# Nanobody variants at the surface of RsfS

## The target and its site

The target is the ribosomal silencing factor RsfS from Bacteroidota, a protein that binds the large ribosomal subunit and keeps it from joining the small one. The site spans a β-sheet face, its adjoining loops and neighbouring helical segments. The binder is a 118-residue nanobody (VHH).

Target sequence: MTEKKIKKTTKKNTNSNLLETIIEAVKDKKGQDIITIDLRSITSRVCDYFVICNADSNVHVQSIARGVEDIVKKNLSEKPYSKEGLKNSQWVLLDYVSIVVHVLETSFREYYNLEGLWADAKITHN

Starting nanobody: EVQLVESGGGLVQPGRSLTLSCAASGFTFDWLFAGWYRQAPGKQRELVAAIVARFDLYADSVKGRFTISRDNAKNSIYLQMNSLRPEDTALYYCARGYLSDDGNYIVWGQGTQVTVSS

Co-folded model of the target and the binder:
Amino acid sequence: MTEKKIKKTTKKNTNSNLLETIIEAVKDKKGQDIITIDLRSITSRVCDYFVICNADSNVHVQSIARGVEDIVKKNLSEKPYSKEGLKNSQWVLLDYVSIVVHVLETSFREYYNLEGLWADAKITHN
Amino acid sequence: EVQLVESGGGLVQPGRSLTLSCAASGFTFDWLFAGWYRQAPGKQRELVAAIVARFDLYADSVKGRFTISRDNAKNSIYLQMNSLRPEDTALYYCARGYLSDDGNYIVWGQGTQVTVSS
């Protein structure tokens, strides 16, 4: 009996799907000043991307963070590895291992200036 | 109320090392952010190193020379500064994000001076 060879197309770009889903979820929840920092060429050891956005209240920060979590779970069946900052939602971090989402209240985004660490990073404004 | 006390600054020659310490007094809290900032005369304050959750992050200007670390038992963070240069001269501040029952806070120390000069 001769085994039939079947061509398989395997979609292996899981980071692209996750990144797109996160960005669209942040947009859906009205996150402001959305940026993606590409760390693969500069700080590749820790993760591939930071996604950073802000909102003008801690209630809105929480709504964005929960919205991202819900949409990613619904569309990709993924949960964050860890979450930080949800109690007061001044700065919420969702850690998806390869991609880390930062949702900050606007004044605290400016104050921490996390994105100022990488003068030469490739930043996409979404 | 959480207070931060920086120590370890001083006058050193170029190429030497210093270790800055930042001790927090207060009860244990969720640890999202801790950072070292510096401000040189006539310049804006800049973030030089931070712990953000599981990540140790560095400004490009200090990468490979500075190392941030923490000791949870002592409720302290450190900045190991190697191969110091005159442009590292600044007032160094420790800052921490702090969660309490009634809100989020950022807490700053008073700063410790580092002067790198012959």

Residues are numbered sequentially along each chain, not by an antibody scheme. Every structure and every verdict on binding comes from prediction rather than measurement.

The target's strands present hydrophobic F50, W91, L93 and V100, along with polar Q90 and acidic E84 and D95. Its helices contribute S107, F108, Y111, Y112, L114 and L117, and its loops add V46, C47, N88, V97 and W118. Each mutant is built on and compared with the best design so far, called the template. Mutations always refer to the binder.

## CDR3 and the aromatic patch

If G97I is introduced into the starting nanobody, binding is predicted to weaken. The CDR3 glycine only grazes target Y112, whereas isoleucine packs against both W91 and Y112 of the target. Binder V52, however, loses its own contact with target W91. A rigid, β-branched side chain here may make its contacts at the expense of the surrounding fit. The starting design remains the template.

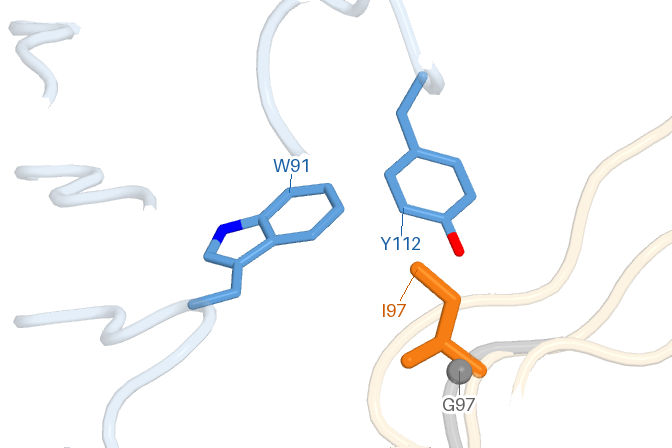
G97I beside target W91 and Y112, with the old side chain in gray, the new one in orange and target residues in blue. The close-ups each come from a single predicted structure, whose polar contacts are dashed; some don't hold up in repeat predictions, and the text doesn't count them.

Y98G+N104D+Y105K is likely a large improvement, and it becomes the template. Binder N104 hydrogen-bonds to target N88 and, through its backbone, to Q90, while the aspartate merely brushes target Q90 and F108. Position 98 gains only marginal contact with target W91 and Y112, and position 105 gives up a faint one with Q90. An unfavorable approach between binder D60 and target D120 also disappears. That relief may help, but the contacts explain little of so large a gain, and no single mutation can be credited.

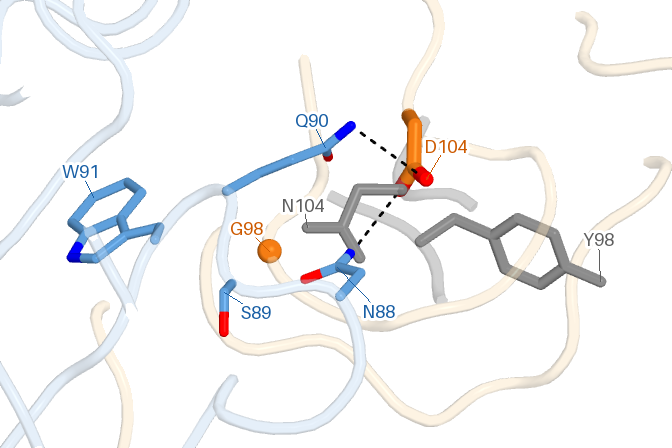
N104D and Y98G with target N88, S89, Q90 and W91.

When D104F is put into this template, predicted affinity falls sharply. Phenylalanine turns the aspartate's light contacts into packing on target Q90 and F108, with a backbone hydrogen bond to Q90. Elsewhere, binder A53 settles against target L93, but binder I106 comes away from target Y111. The ring may displace CDR3 from the helix, in which case its local gains are a poor guide to the whole interface. Aspartate is retained.

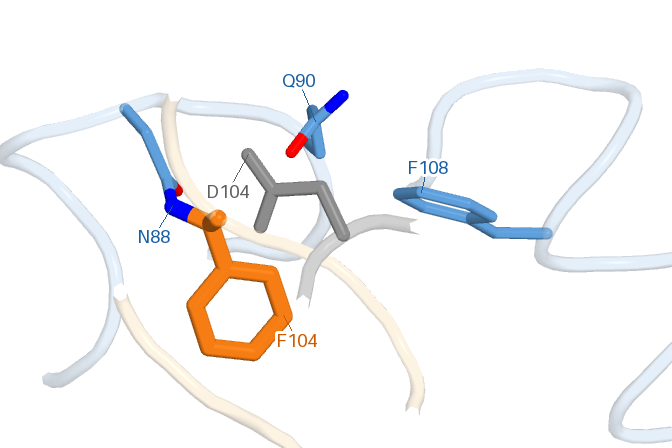
D104F with target N88, Q90 and F108.

If I106P is introduced, binding is expected to improve. Proline preserves the isoleucine's packing against target Y111 and adds a backbone hydrogen bond to it. Its neighbour, binder K105, now lies against target S107, F108 and Y111. Because proline restricts the backbone, it plausibly holds this end of CDR3 in a shape that suits the helix. The mutation is carried forward.

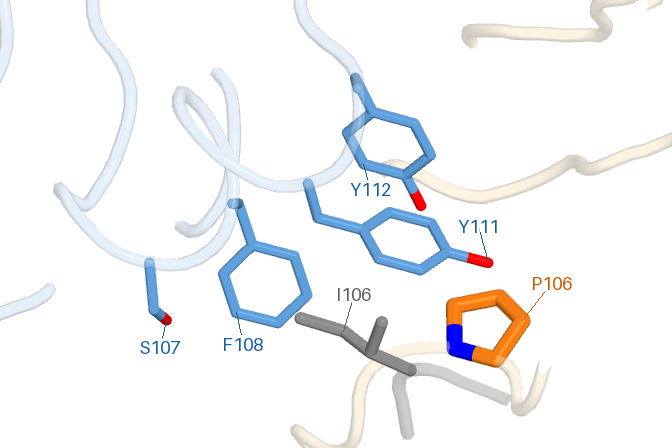
I106P with target S107, F108, Y111 and Y112.

## Across the sheet and helices

L32K+A53S+G97N is likely a wash. In CDR1, lysine forms a salt bridge with target E84 but forfeits the leucine's packing on target W91 and L93. Serine at 53 stays at the fringe of target L93, while asparagine at 97 packs against and hydrogen-bonds to target Y112. Binder L99 and D101 pick up contacts around the sheet, and binder K105 leaves target S107. Gains and losses may cancel, and the template is unchanged.

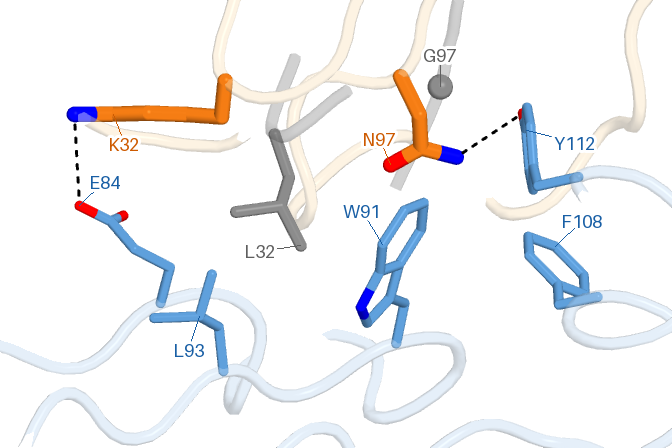
L32K and G97N with target E84, W91, L93, F108 and Y112.

With R54Y+F55V+D104T in the binder, computed affinity drops steeply, and the mutant is set aside. In the template's CDR2, R54 forms a salt bridge with target D95 and a hydrogen bond to the backbone of target V97, while F55 nestles among target V46, C47, F50 and V100. Tyrosine keeps neither polar link, and valine packs on target L39 and F50 in a shifted pose that takes binder L57 off F50. Threonine at 104 only skims target F108. Disruption of CDR2 is a plausible cause, although the three effects cannot be separated.

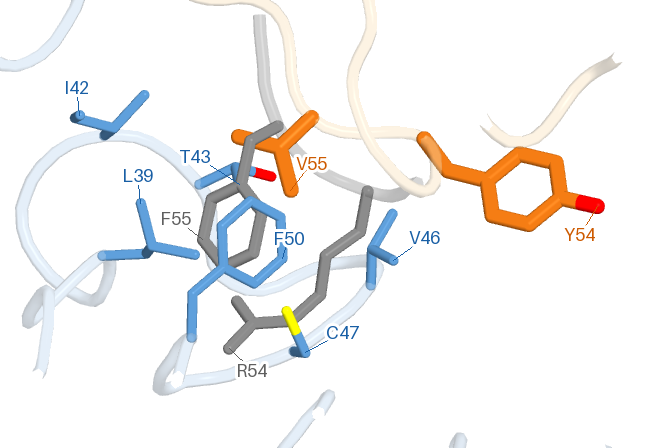
F55V and R54Y near target L39, V46, C47 and F50, with the old binder laid onto the new pose.

Introducing P106L is predicted to weaken binding. Leucine reaches target F108, Y111 and Y112, but the backbone hydrogen bond to Y111 is gone. Although binder W108 gains a hydrogen bond to that tyrosine, binder F55 loses target C47 and F50, binder K105 loses target S107, and binder D60 again nears target D120. Proline stays, its apparent value lying in how it seats the nanobody more than in the surface it covers.

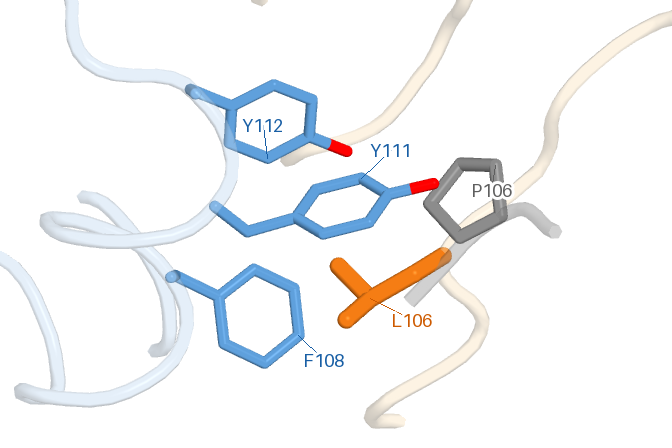
P106L with target F108, Y111 and Y112.

L99Y probably makes little difference. The CDR3 leucine makes glancing contact with target G85 and N88, and tyrosine instead hydrogen-bonds to target E84. Such a bond may bring little net benefit when both partners could otherwise bond to water. The mutation is not kept.

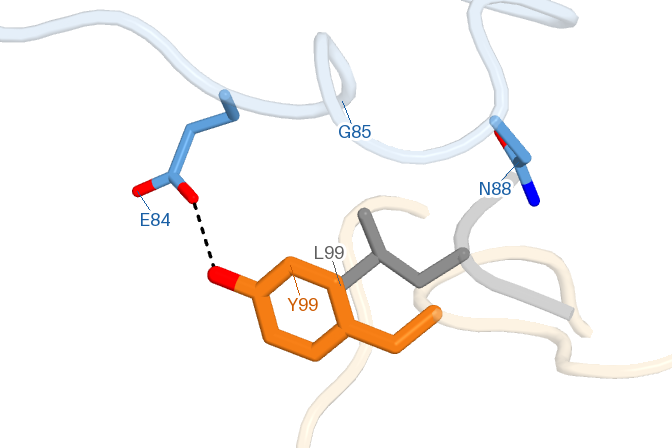
L99Y with target E84, G85 and N88.

When G97N is put in alone, predicted affinity rises, and this mutant becomes the template. Like glycine, the asparagine only just reaches target Y112, and binder S100 loses a backbone hydrogen bond to target N88. The contacts therefore do not account for the gain. The same mutation brings no net benefit alongside L32K+A53S, which suggests that companion mutations can mask a useful one.

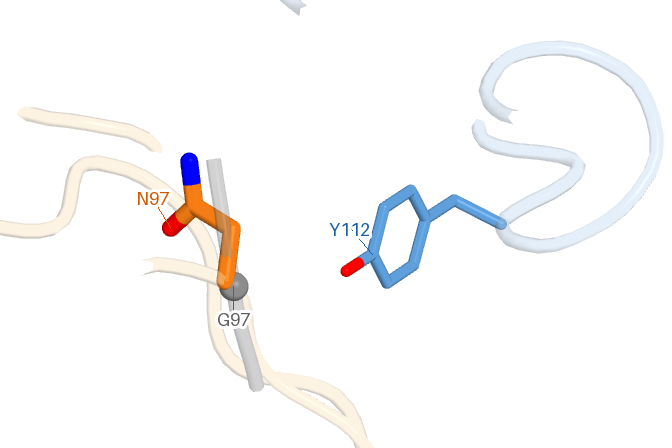
G97N beside target Y112.

If Y58F is introduced, binding is expected to stay about the same. Either ring at this CDR2 position makes only slight contact with target L117, so the hydroxyl appears dispensable. The template keeps tyrosine.

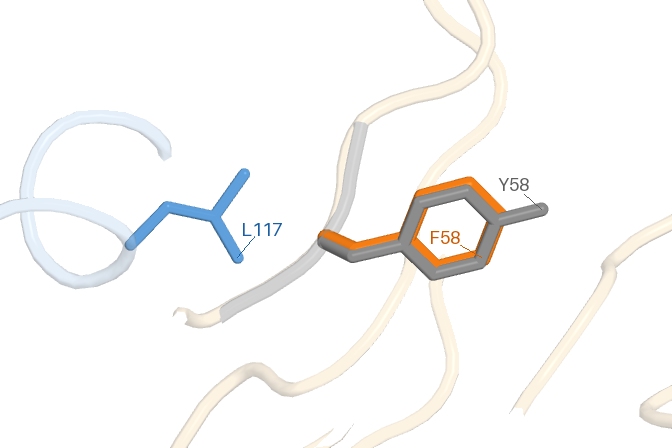
Y58F beside target L117.

## CDR1 and CDR2 over the sheet

R54Y+F55I+D104L is likely a major setback. It replaces the arginine paired with target D95, the phenylalanine lodged by target F50, and the aspartate whose backbone now hydrogen-bonds to target Q90. The mutant cannot be placed reliably on the target, so its new contacts are unknown. It is discarded, echoing the earlier exchange of binder R54 and F55 for tyrosine and a branched aliphatic residue, though both mutants also alter position 104.

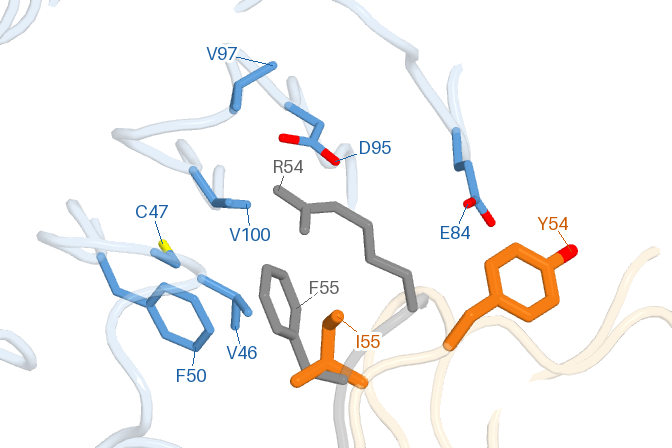
F55I and R54Y near target V46, C47, F50, D95, V97 and V100, with the mutant laid onto the earlier design's pose.

When F33L+R54H+L57F is put into the binder, predicted affinity falls a long way. In the template, F33 packs on target W91 and Y112, and L57 on target F50, L117 and W118. No dependable pose emerges for the mutant, which is dropped. Histidine is shorter than arginine and mostly uncharged, so it is probably a poor partner for target D95, but the changes in shape at 33 and 57 could matter as much.

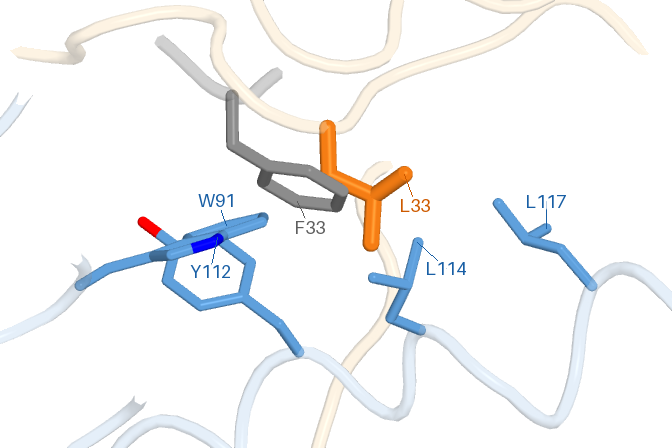
F33L with target W91, Y112, L114 and L117.

Introducing W31Y is predicted to leave binding much as it is. Tryptophan and tyrosine alike hardly reach target E84, consistent with a peripheral role for this CDR1 position. Tryptophan stays.

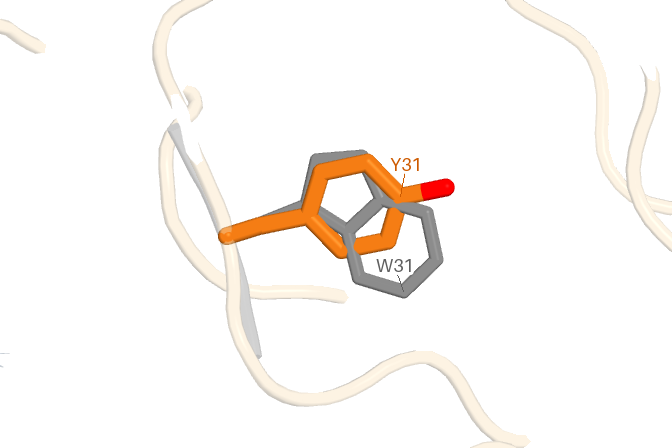
W31Y, with no target residue close enough to be drawn.

L32H is likely neutral. Histidine reproduces the leucine's packing on target E84, W91 and L93, and binder V52 gains contact with target F50. The position seems to accept a more polar side chain that covers the same partly acidic patch. The template is unchanged.

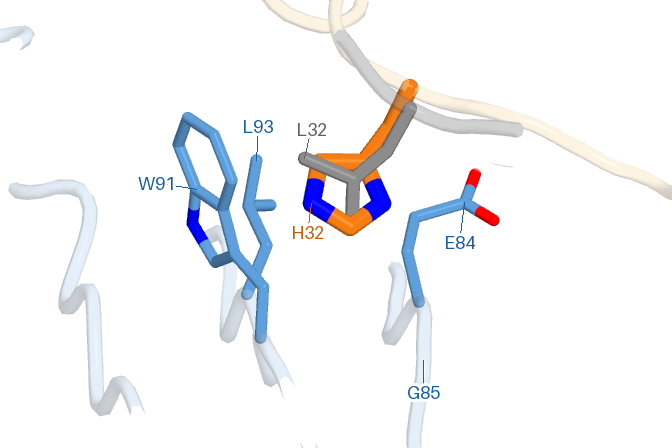
L32H with target E84, G85, W91 and L93.

With A53H in place, computed affinity holds. Alanine rests on target L93 alone, whereas histidine also packs on target E84 and D95 and hydrogen-bonds to both acids and to target S82. The cost of stripping water from these polar groups may offset the new bonds. Alanine is retained.

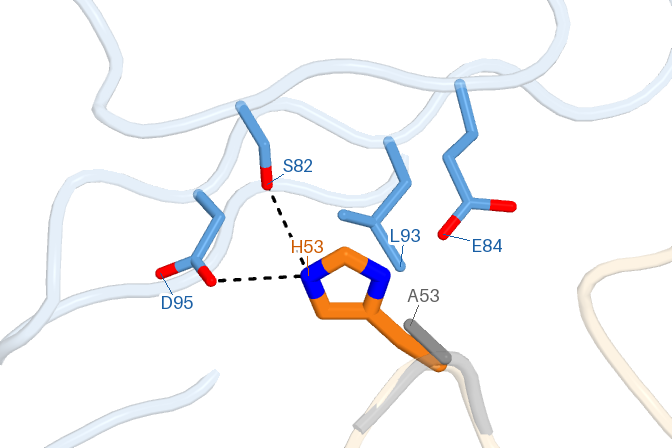
A53H with target S82, E84, L93 and D95.

If A53S+F55L+N97K is introduced, modelled binding stays about level. Serine trades packing on target L93 for a hydrogen bond to E84. Leucine keeps target C47 and F50 but not V46 or V100, while lysine extends along target Q90, W91, F108 and Y112 and hydrogen-bonds to Q90. Binder R54 adds a bond to the backbone of target V46, and binder L99 and D101 gain contacts with target E84 and N88, respectively. These additions may compensate for the smaller residue at 55. None of the three mutations is adopted.

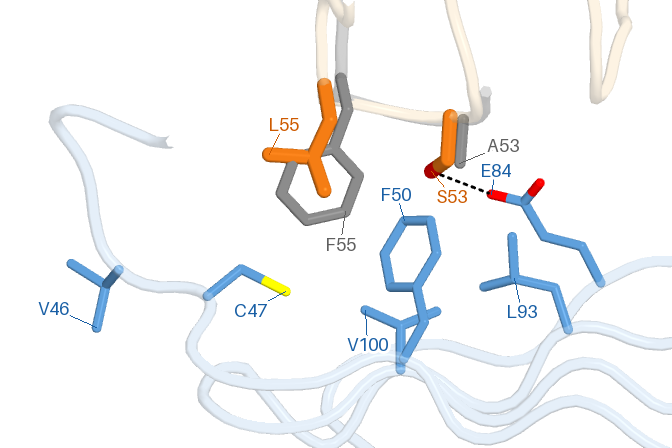
F55L and A53S with target V46, C47, F50, E84, L93 and V100.

## The helical flanks

K105Y is likely neither a gain nor a loss. The lysine hydrogen-bonds to target S107, and restoring the starting tyrosine leaves no persistent contact. That bond appears to contribute little, though lysine remains in the template.

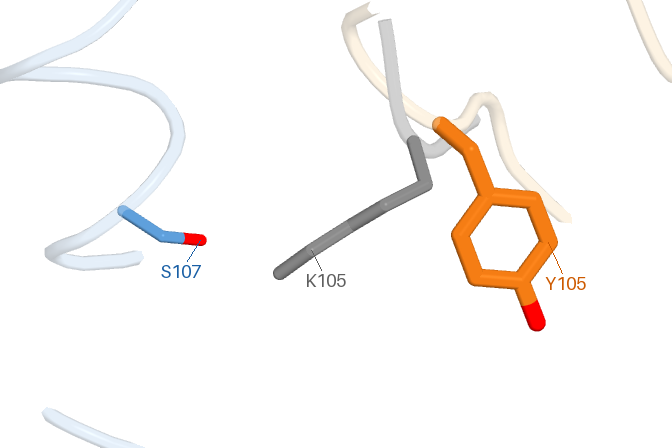
K105Y beside target S107.

When L57R is put into the binder, predicted affinity falls markedly. Arginine still packs on target L117 and W118, and it adds a hydrogen bond to the L117 backbone and a salt bridge with target D120. However, the leucine's contact with target F50 is lost, as is that of binder L47 with target L114. The new polar links apparently cannot repay the cost of bringing a charge into this hydrophobic patch. Leucine is kept.

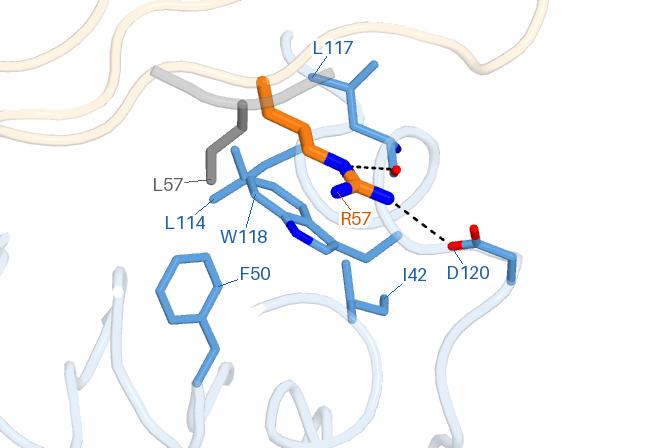
L57R with target I42, F50, L114, L117, W118 and D120.

## The interface as a whole

The best design in the series carries G97N+Y98G+N104D+Y105K+I106P, all in CDR3, and is predicted to bind far better than the start, with a confidently modelled interface.

Final nanobody: EVQLVESGGGLVQPGRSLTLSCAASGFTFDWLFAGWYRQAPGKQRELVAAIVARFDLYADSVKGRFTISRDNAKNSIYLQMNSLRPEDTALYYCARNGLSDDGDKPVWGQGTQVTVSS

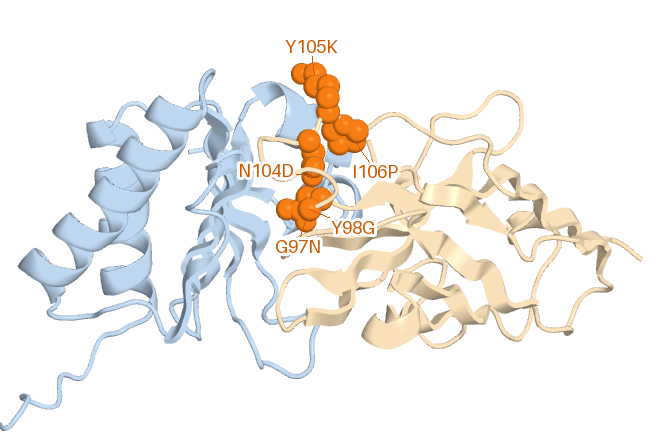
The final complex, with the target in pale blue, the binder in pale orange and side chains that differ from the start as orange spheres.

The predictions favor a CDR2 that combines a positive charge with hydrophobic packing: arginine at 54 facing target D95, phenylalanine at 55 among target V46, C47, F50 and V100, and leucine at 57 against target F50, L117 and W118. Only position 57 is tested alone. Every mutant lacking R54 fares much worse but carries other changes, and leucine at 55 is tolerated in one combination. Binder L32 and F33 cover target W91, with histidine acceptable at 32. Framework Y37, L47 and W108 meet target Y112, L117 and Y111, respectively, but are never varied.

In CDR3, the predictions favor proline at 106 against target Y111, asparagine at 97 near target Y112, and aspartate at 104 near target Q90, in a loop that also has glycine at 98. Binder positions 31, 53, 58, 99 and 105 tolerate the replacements tried. The changes to avoid are arginine at 57, isoleucine at 97, phenylalanine at 104 and leucine at 106. Each makes new contacts of its own while costing contacts elsewhere, and each lowers predicted affinity.